Side-chain preferences of a nanobody modelled against a Shewanella cation transporter

The target was a cation transporter from Shewanella, or possibly one domain of it, with the sequence: MNKLEKLRELTEHILVAHHVPGRIRFKLKSHLPDNLNLKGFKHTQQLLRFMESIPGVKSIRPNMLARSCVVEYDTKVLSASLWESLLKAEDKPNVIALLDEVEQHFQWFKMQNT

The starting binder was a nanobody (VHH) with the sequence: DVQLVESGGGLVQPGGSLRLSCAASGFTFSTYAMGWFRQAPGKEREFIGAIAPVSGIPYYAVSEKGRFTISRDNSKNTLYLQMNSLRPEDTAVYYCAAIKSLNPPIEPSDVEYWGQGTLVTVSS

This is the structural model for those sequences.
């Protein structure tokens, strides 16, 4: 499964409840399907630490009771339009390039965090 | 014809600052990771840092400790290196590079296009 197909599968289970420049709120649409194979707190904590390492991300605030997450970000580093294209999983060169950059950023994160 | 032309090098006193520029042509600058390497006399080319094409996220060599800042302006096809608090050991030829992949560690073999280099000399 390529990166764009994985993104589309993920975005089918989330919705953008609110997005203004610098702040985006995600919600789960319904129960997560069993086929996502999400692991316990260890994987969630690693994901949150990774997301917080992205330059331009100011804060990530999950709310497990509301099944939601708020991300605050610096619009000078991460544009709102880039977020919208990613969330639509558009099959465009800039979206594919961004997915490659996210994977590369993860490799840098791993190198710096042992 | 791909060209990467560095400018801004020269002689500077210790503690000084320089801003290097790299003008790019002959390829789609906005889709390439761009970076800086340097080569001191008698040493191999050393990675300094690179900047991602879409996100603009900079990545620096593990040894880099915050004196250098990489930026890019895709509308001008230009890469920049701001160097502050310069030391004699920063004396080197500085090379602009178009990089195939940002997967660490970044080595000279990861570079698709090289600039000609600009000399920076830090001496009292």
């Amino acid at each position: 499964m390529n990166k764009l197909e994985k993104l589309r599968e993920l975005t089918e289970h989330i919705l953008v409840a609110h997005h203004v420049p610098g702040r985006i709120r995600f919600k789960l649409k319904s129960h997560l399907p069993d086929n996502l194979n999400l692991k316990g707190f260890k994987h969630t904590q690693q994901l949150l630490r990774f997301m917080e390492s992205i330059p331009g991300v100011k804060s990530i605030r999950p709310n497990m009771l509301a099944r939601s997450c708020v991300v605050e970000y610096d619009t000078k580093v991460l544009s709102a339009s880039l977020w919208e294209s990613l969330l639509k999983a558009e099959d465009k060169p800039n979206v594919i390039a961004l997915l490659d950059e996210v994977e590369q950023h993860f490799q840098w994160f791993k190198m710096q965090n042992t | 014809d791909v060209q990467l032309v560095e400018s801004g090098g020269g002689l500077v006193q210790p503690g000084g600052s320089l801003r290097l520029s790299c003008a790019a042509s002959g390829f789609t600058f906005s889709t390439y990771a761009m970076g800086w390497f340097r080569q001191a006399p008698g040493k191999e080319r050393e990675f300094i840092g690179a900047i991602a094409p879409v996100s603009g996220i900079p990545y620096y060599a593990v040894s880099e400790k915050g004196r250098f800042t990489i930026s890019r302006d895709n509308s001008k096809n230009t890469l920049y290196l701001q160097m502050n608090s310069l030391r004699p050991e920063d004396t080197a030829v500085y090379y602009c590079a178009a990089i195939k992949s940002l997967n660490p560690p970044i080595e000279p073999s990861d570079v698709e296009y090289w600039g000609q280099g600009t000399l920076v000399t830090v001496s009292s």

The site lay mainly on a helical surface of the target formed by Glu101, Gln104, His105, Gln107, Trp108 and Met111, together with Pro55 in a loop. The nanobody met it through two complementarity-determining loops, CDR2 and CDR3. In CDR2, residues 52 to 55 gathered around target Glu101, Ile57 rested on target Pro55, and Tyr59 reached target His105 and Trp108. In CDR3, Leu102, Pro104 and Ile106 covered the stretch from target Gln104 to Met111. Numbering is sequential along each chain and follows no antibody scheme.

All structures were predicted, and every verdict on binding was computed from them rather than measured. Each variant was made from, and compared with, the best design up to that point, termed the reference.

1. With isoleucine in place of Val54 and serine in place of Asn103, the nanobody was predicted to bind about as well as the starting design. Ile54 kept the backbone hydrogen bond and packing that valine had made with target Glu101, and also reached target Ala97. Ser103 formed a hydrogen bond to target Gln107, where asparagine had only grazed Gln104 and Gln107. The added contacts brought no net advantage, and neither mutation was kept.

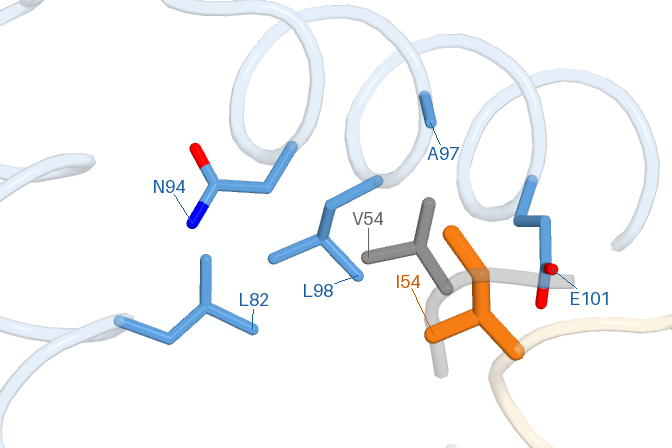
Isoleucine in place of Val54 near target Ala97, Leu98 and Glu101, with the old side chain gray, the new one orange and target residues blue. In every panel, a dashed line is a polar contact in that particular model; the text counts only contacts that most of the models share.

2. Leucine in place of Val54, together with threonine in place of Ser55, was favored by the calculation. Leu54 extended the packing from target Glu101 to Ala97 and Leu98, a nonpolar patch suited to a longer aliphatic side chain. Thr55 preserved the backbone and side-chain hydrogen bonds of serine to target Glu101 and, being larger by a methyl group, also packed against it. Fuller packing around intact hydrogen bonds probably explained the gain, although neither mutation was tested alone. This variant became the reference.

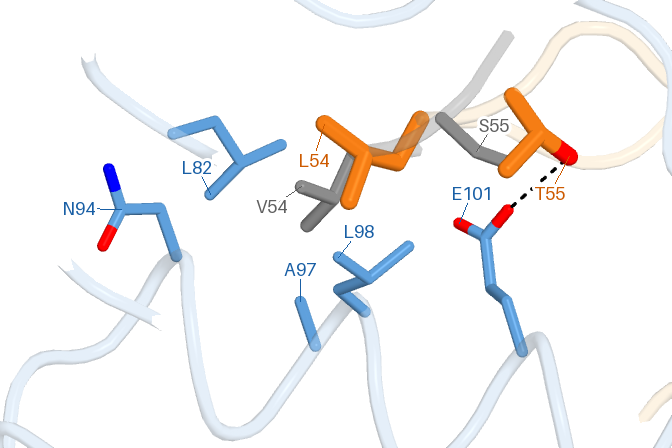
Leucine in place of Val54 and threonine in place of Ser55, with target Leu82, Asn94, Ala97, Leu98 and Glu101.

3. Valine in place of Ala52 left predicted binding essentially unchanged. Alanine made only marginal contact with target Glu101 in this reference, whereas valine packed against it. However, binder Pro53, Leu54 and Thr55 all lost their packing on the same glutamate, so the larger side chain appeared merely to redistribute contact within CDR2. Alanine was retained.

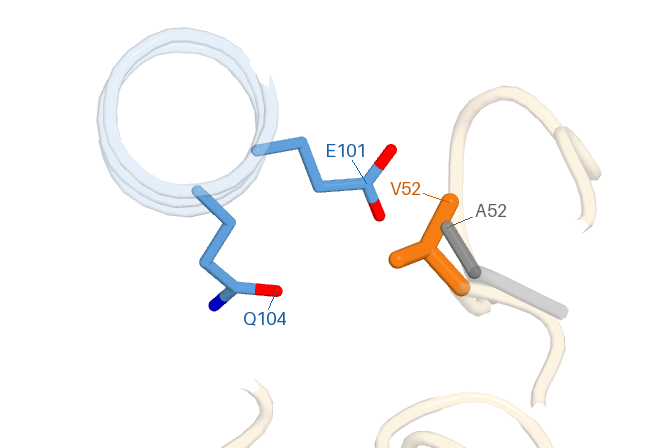
Valine in place of Ala52, beside target Glu101 and Gln104.

4. The variant with threonine in place of Pro58 was predicted to bind better. Neither residue at this CDR2 position touched the target consistently, and the only change elsewhere was that binder Leu54 ceased to pack on target Glu101. The contacts therefore did not explain the gain, though removing the proline ring may have let the backbone settle differently. Thr58 was carried forward in the new reference.

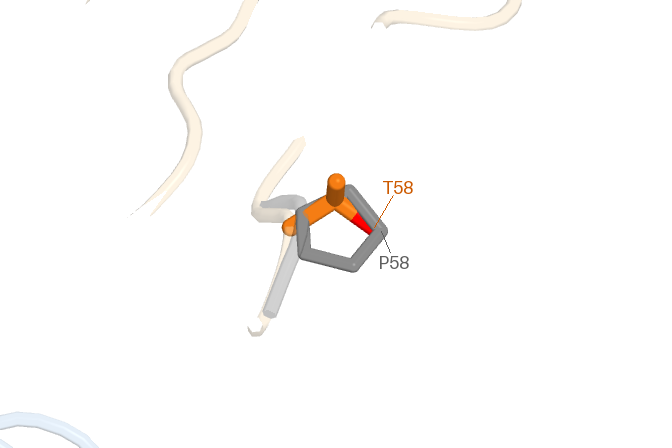
Threonine in place of Pro58, with no target residue near enough to be drawn.

5. Tyrosine in place of Thr55 was strongly disfavored by the calculation. Threonine had packed against target Glu101 and hydrogen-bonded to it through both backbone and side chain. With tyrosine, the nanobody could not be placed reliably on the target. A bulky ring that holds its hydroxyl far from the backbone probably could not reproduce the close-range bonding of serine or threonine. The reference stood.

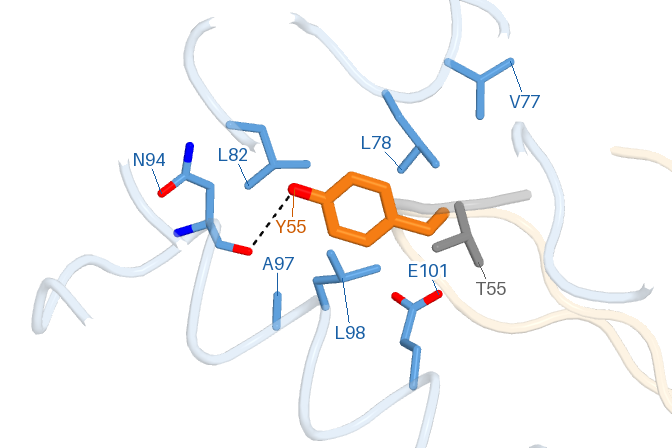
Tyrosine in place of Thr55, with target residues including Val77, Leu82, Leu98 and Glu101.

6. Lysine in place of Pro53 made no appreciable difference to predicted binding. Proline had packed on target Glu101, and lysine instead made a backbone hydrogen bond to it, consistent with the amide hydrogen that proline lacks. No salt bridge appeared despite the opposite charges. The exchange seemed to be an even one, and Pro53 stayed.

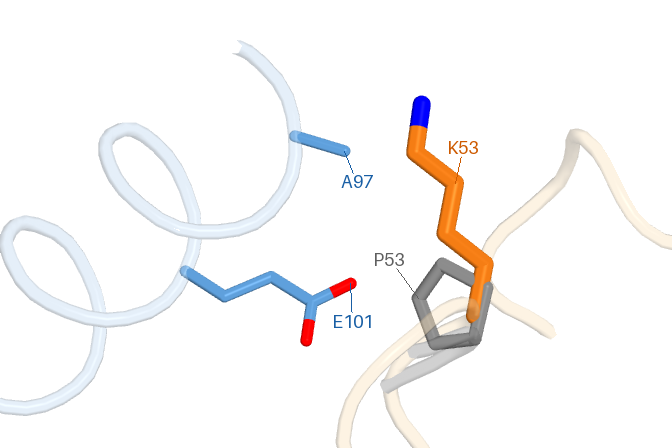
Lysine in place of Pro53, shown with target Ala97 and Glu101.

7. With methionine in place of Pro104, the nanobody was predicted to bind far worse. This CDR3 proline had nestled against target Gln107, Trp108 and Met111, and the variant yielded no dependable model of the complex. Methionine is also nonpolar, but it is long and flexible, which suggested that the compact ring or its restraint on the loop was what mattered. The mutation was dropped.

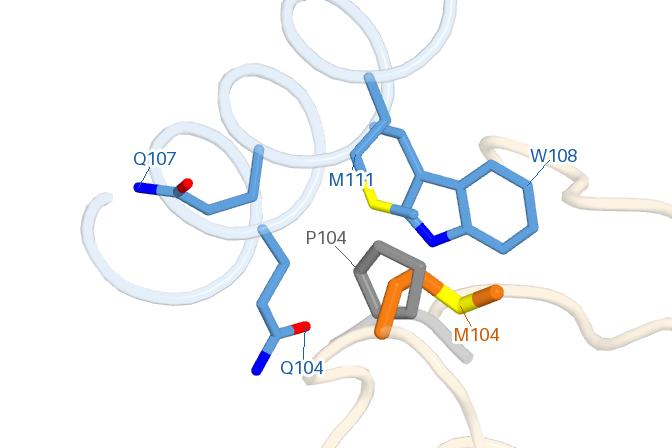
Methionine in place of binder Pro104, with target Gln104, Gln107, Trp108 and Met111.

8. Tyrosine in place of Ala52 gave much poorer predicted binding. Alanine lay against target Glu101 in the reference, while the variant had no well-defined binding orientation. Since valine had been tolerated here, the likely limit was space: the position could take a modest enlargement but apparently not an aromatic ring. Ala52 was again retained.

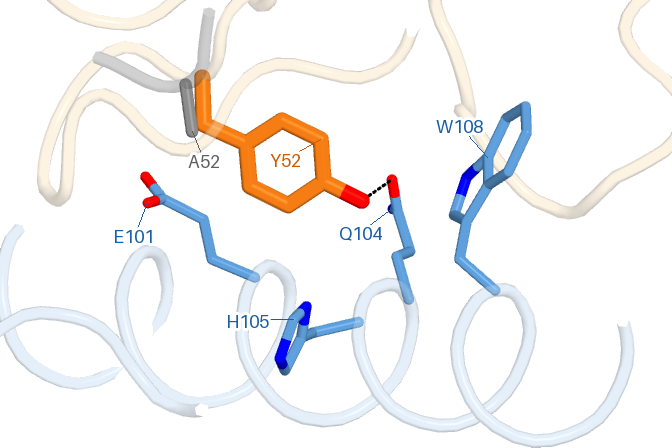
Tyrosine in place of Ala52, with target Glu101, Gln104, His105 and Trp108.

9. Threonine in place of Ser101 was neither favored nor disfavored by the calculation. The CDR3 serine had only brushed target Gln104, and threonine formed a hydrogen bond to it. Such a bond can be worth little when it replaces bonds to water, which may have been the case here. The reference was unchanged.

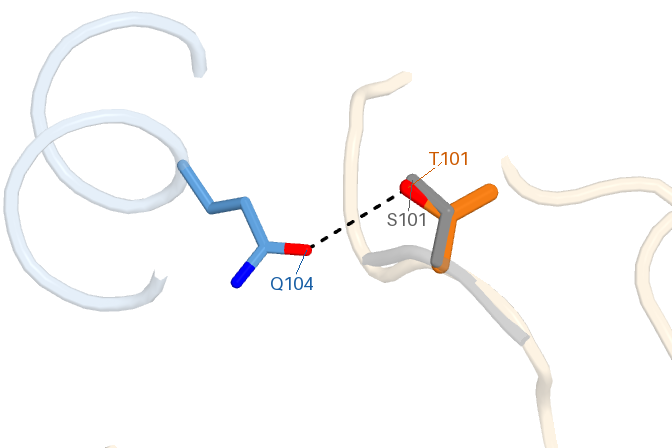
Threonine in place of binder Ser101, next to target Gln104.

10. The variant combining methionine in place of Leu54 with valine in place of Tyr59 was predicted to bind worse. Met54 kept the contacts of leucine and additionally reached target Leu82 and Asn94. Val59 still touched target Trp108 but lost both the hydrogen bond and the packing that tyrosine had made with target His105. Elsewhere, binder Tyr60 gained a backbone hydrogen bond to target Gln112, and binder Leu102 lost its bond to target Gln104. Disengagement from His105 was a plausible cause, though the two mutations could not be separated. Neither was kept.

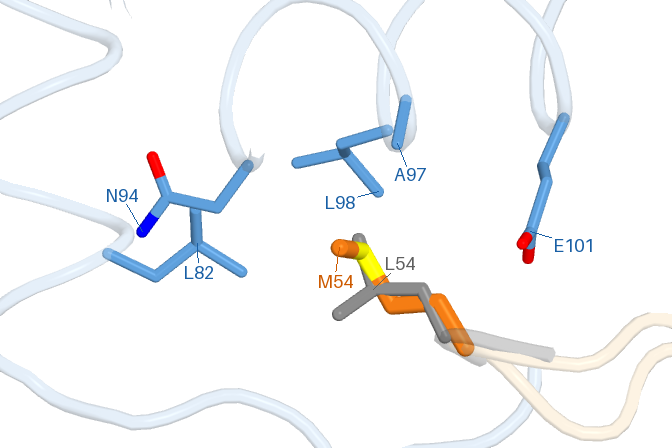
Methionine in place of Leu54, with target Leu82, Asn94, Ala97, Leu98 and Glu101.

11. Aspartate in place of Thr31 left predicted binding about level with the reference. This CDR1 position made no persistent contact with the target before or after the mutation, so the new negative charge presumably faced solvent. It was not carried forward.

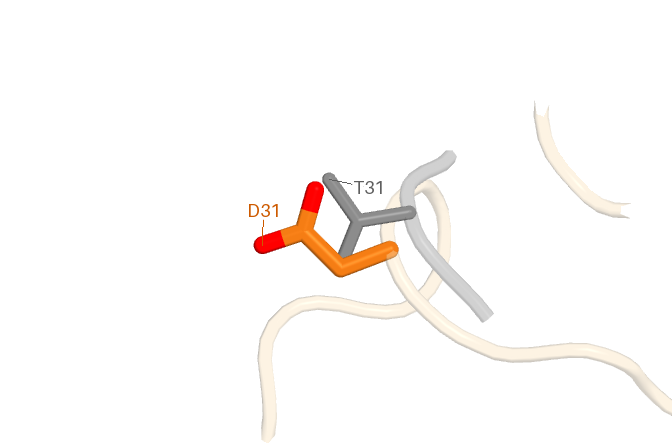
Aspartate in place of Thr31, with no target residue close enough to appear.

12. Tyrosine in place of Ala52, paired with arginine in place of Thr55, was heavily disfavored by the calculation. Both original residues had packed on target Glu101, with threonine also hydrogen-bonding to it, and no trustworthy complex emerged for the variant. Tyr52 alone had already had this effect, so little could be concluded about arginine except that a positive charge near the glutamate did not rescue the design. Both mutations were discarded.

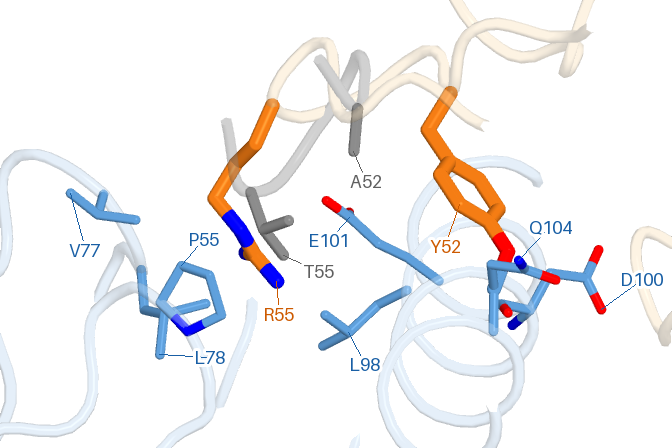
Tyrosine in place of Ala52 and arginine in place of Thr55, with target residues including Pro55, Asp100, Glu101 and Gln104.

13. With alanine in place of Ile57, the nanobody was predicted to bind better. Isoleucine had packed on target Pro55 and His105. Alanine kept only the contact with Pro55, but binder Thr55 now packed against that proline as well. The smaller side chain may have allowed CDR2 to sit closer to the target loop, a benefit that would outweigh the lost contact. This variant became the reference.

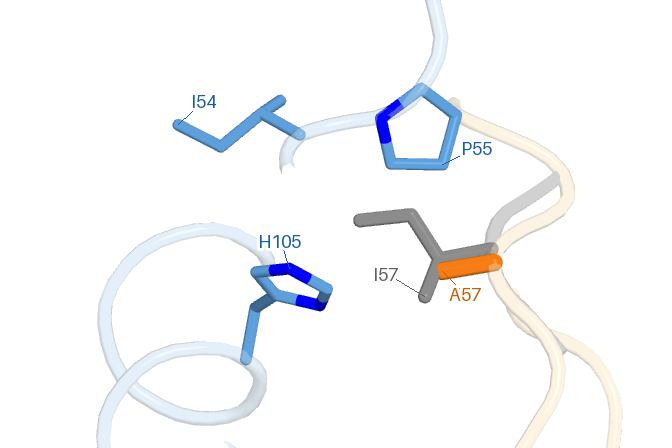
Alanine in place of Ile57, with target Ile54, Pro55 and His105.

14. Isoleucine in place of Tyr59 caused a large fall in predicted binding. Like valine before it, isoleucine retained contact with target Trp108 but neither packed on nor hydrogen-bonded to target His105. Binder Leu102 again lost its backbone bond to target Gln104, and renewed packing of binder Leu54 on target Glu101 did not compensate. This single mutation isolated the importance of Tyr59, which probably needed both the reach of its ring and its hydroxyl to engage the histidine. Tyrosine was retained.

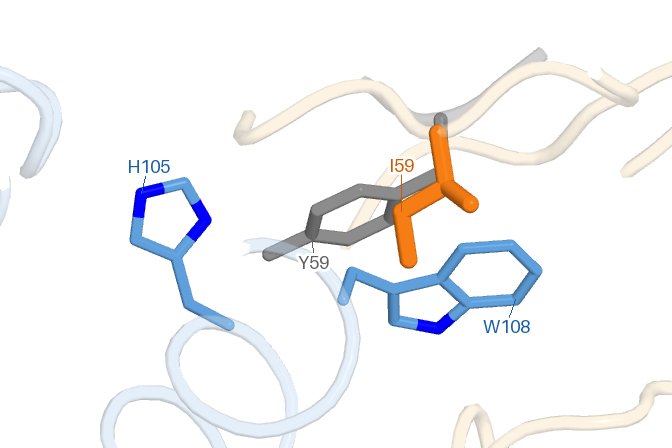
Isoleucine in place of Tyr59, with target His105 and Trp108.

15. The variant with valine in place of Tyr59 and arginine in place of Ser101 was predicted to bind far worse. It gave up the tyrosine that had engaged target His105 and Trp108, and put a long, charged side chain where serine had scarcely met target Gln104. Its position on the target was too uncertain for new contacts to be assigned. Loss of tyrosine probably contributed, but the share due to arginine was unknown. The reference stood.

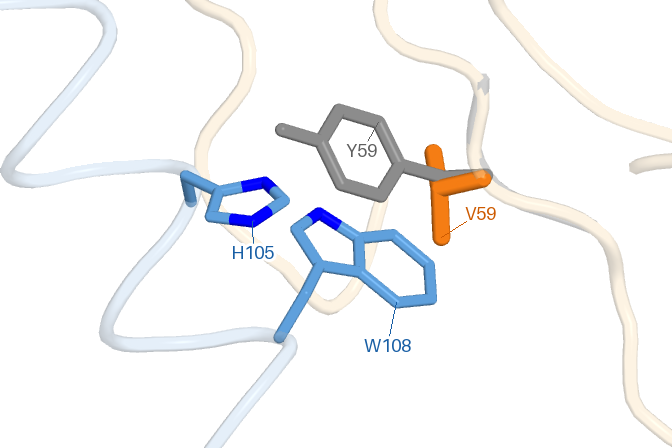
Valine in place of Tyr59 beside target His105 and Trp108, with the variant superimposed on the pose of the earlier design.

16. Asparagine in place of Pro53, combined with valine in place of Tyr59, was strongly disfavored by the calculation. Asn53 traded packing on target Glu101 for a backbone hydrogen bond, as lysine had done, and binder Leu54 regained packing on that glutamate. Val59 touched only target Trp108, and the backbone bond from binder Leu102 to target Gln104 disappeared. The resemblance to variant 14 pointed to position 59, although asparagine was not tested alone. Neither mutation was adopted.

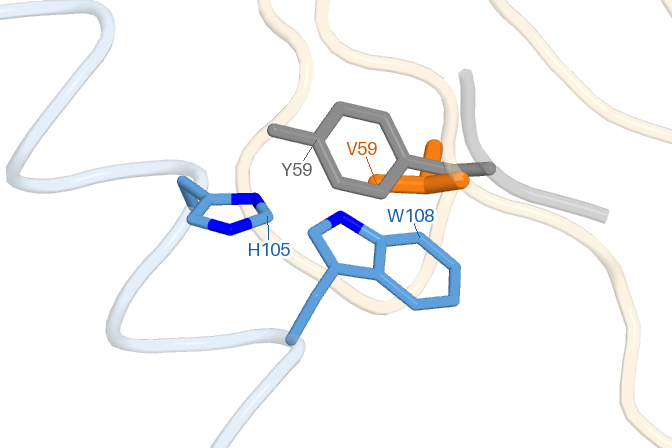
Valine in place of Tyr59, shown with target His105 and Trp108.

17. With arginine in place of Ser101 and glutamine in place of Leu102, the nanobody was predicted to bind worse. Arg101 made no stable contact, where serine had lightly touched target Gln104. Gln102 kept the packing on target Gln104 and the backbone hydrogen bond to target Trp108, but a side-chain bond to Gln104 replaced the backbone one. That exchange, or the loss of nonpolar surface, may have been costly, though an effect of arginine could not be excluded. The reference was kept.

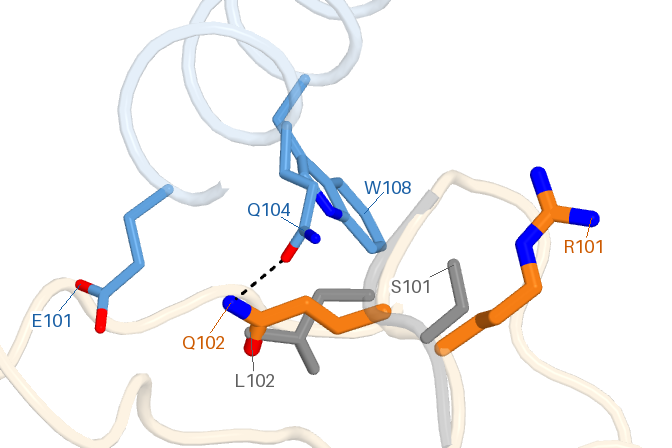
Arginine in place of Ser101 and glutamine in place of Leu102, with target Glu101, Gln104 and Trp108.

The best design overall was variant 13, which carried leucine in place of Val54, threonine in place of Ser55, alanine in place of Ile57 and threonine in place of Pro58. It was predicted to bind far better than the starting nanobody, and its interface was modelled with confidence.

Its sequence was: DVQLVESGGGLVQPGGSLRLSCAASGFTFSTYAMGWFRQAPGKEREFIGAIAPLTGATYYAVSEKGRFTISRDNSKNTLYLQMNSLRPEDTAVYYCAAIKSLNPPIEPSDVEYWGQGTLVTVSS

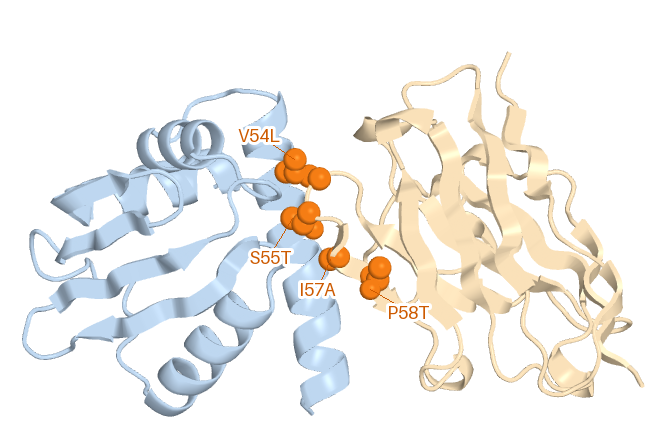
The whole final complex, with the target pale blue, the binder pale orange and the side chains that differ from the start as orange spheres.

Taken together, the predictions favored a binder that enclosed target Glu101 with compact CDR2 residues: a small side chain at position 52 and a short hydroxyl-bearing one at 55. The preferred combination paired Thr55 with Leu54, which covered target Ala97 and Leu98. Alanine was preferred to isoleucine at binder position 57, facing target Pro55, and threonine to proline at 58, for reasons the contacts did not reveal. Further along the site, the calculation favored tyrosine at binder position 59 to span target His105 and Trp108, and proline at 104 against target Gln107, Trp108 and Met111. Binder Leu102 supplied backbone hydrogen bonds to target Gln104 and Trp108, while Ile106 and framework Phe47, neither of which was varied, completed the packing on the tryptophan.

The mutations to avoid, according to the predictions, were tyrosine at binder position 52 or 55, a branched aliphatic residue at 59, methionine at 104, and the pairing of Arg101 with Gln102. The single mutations tried at binder positions 31, 53 and 101 made little difference. Added contacts did not by themselves improve predicted binding, which appeared to depend more on side chains that fitted the available space and preserved the hydrogen bonds to target Glu101, Gln104 and His105.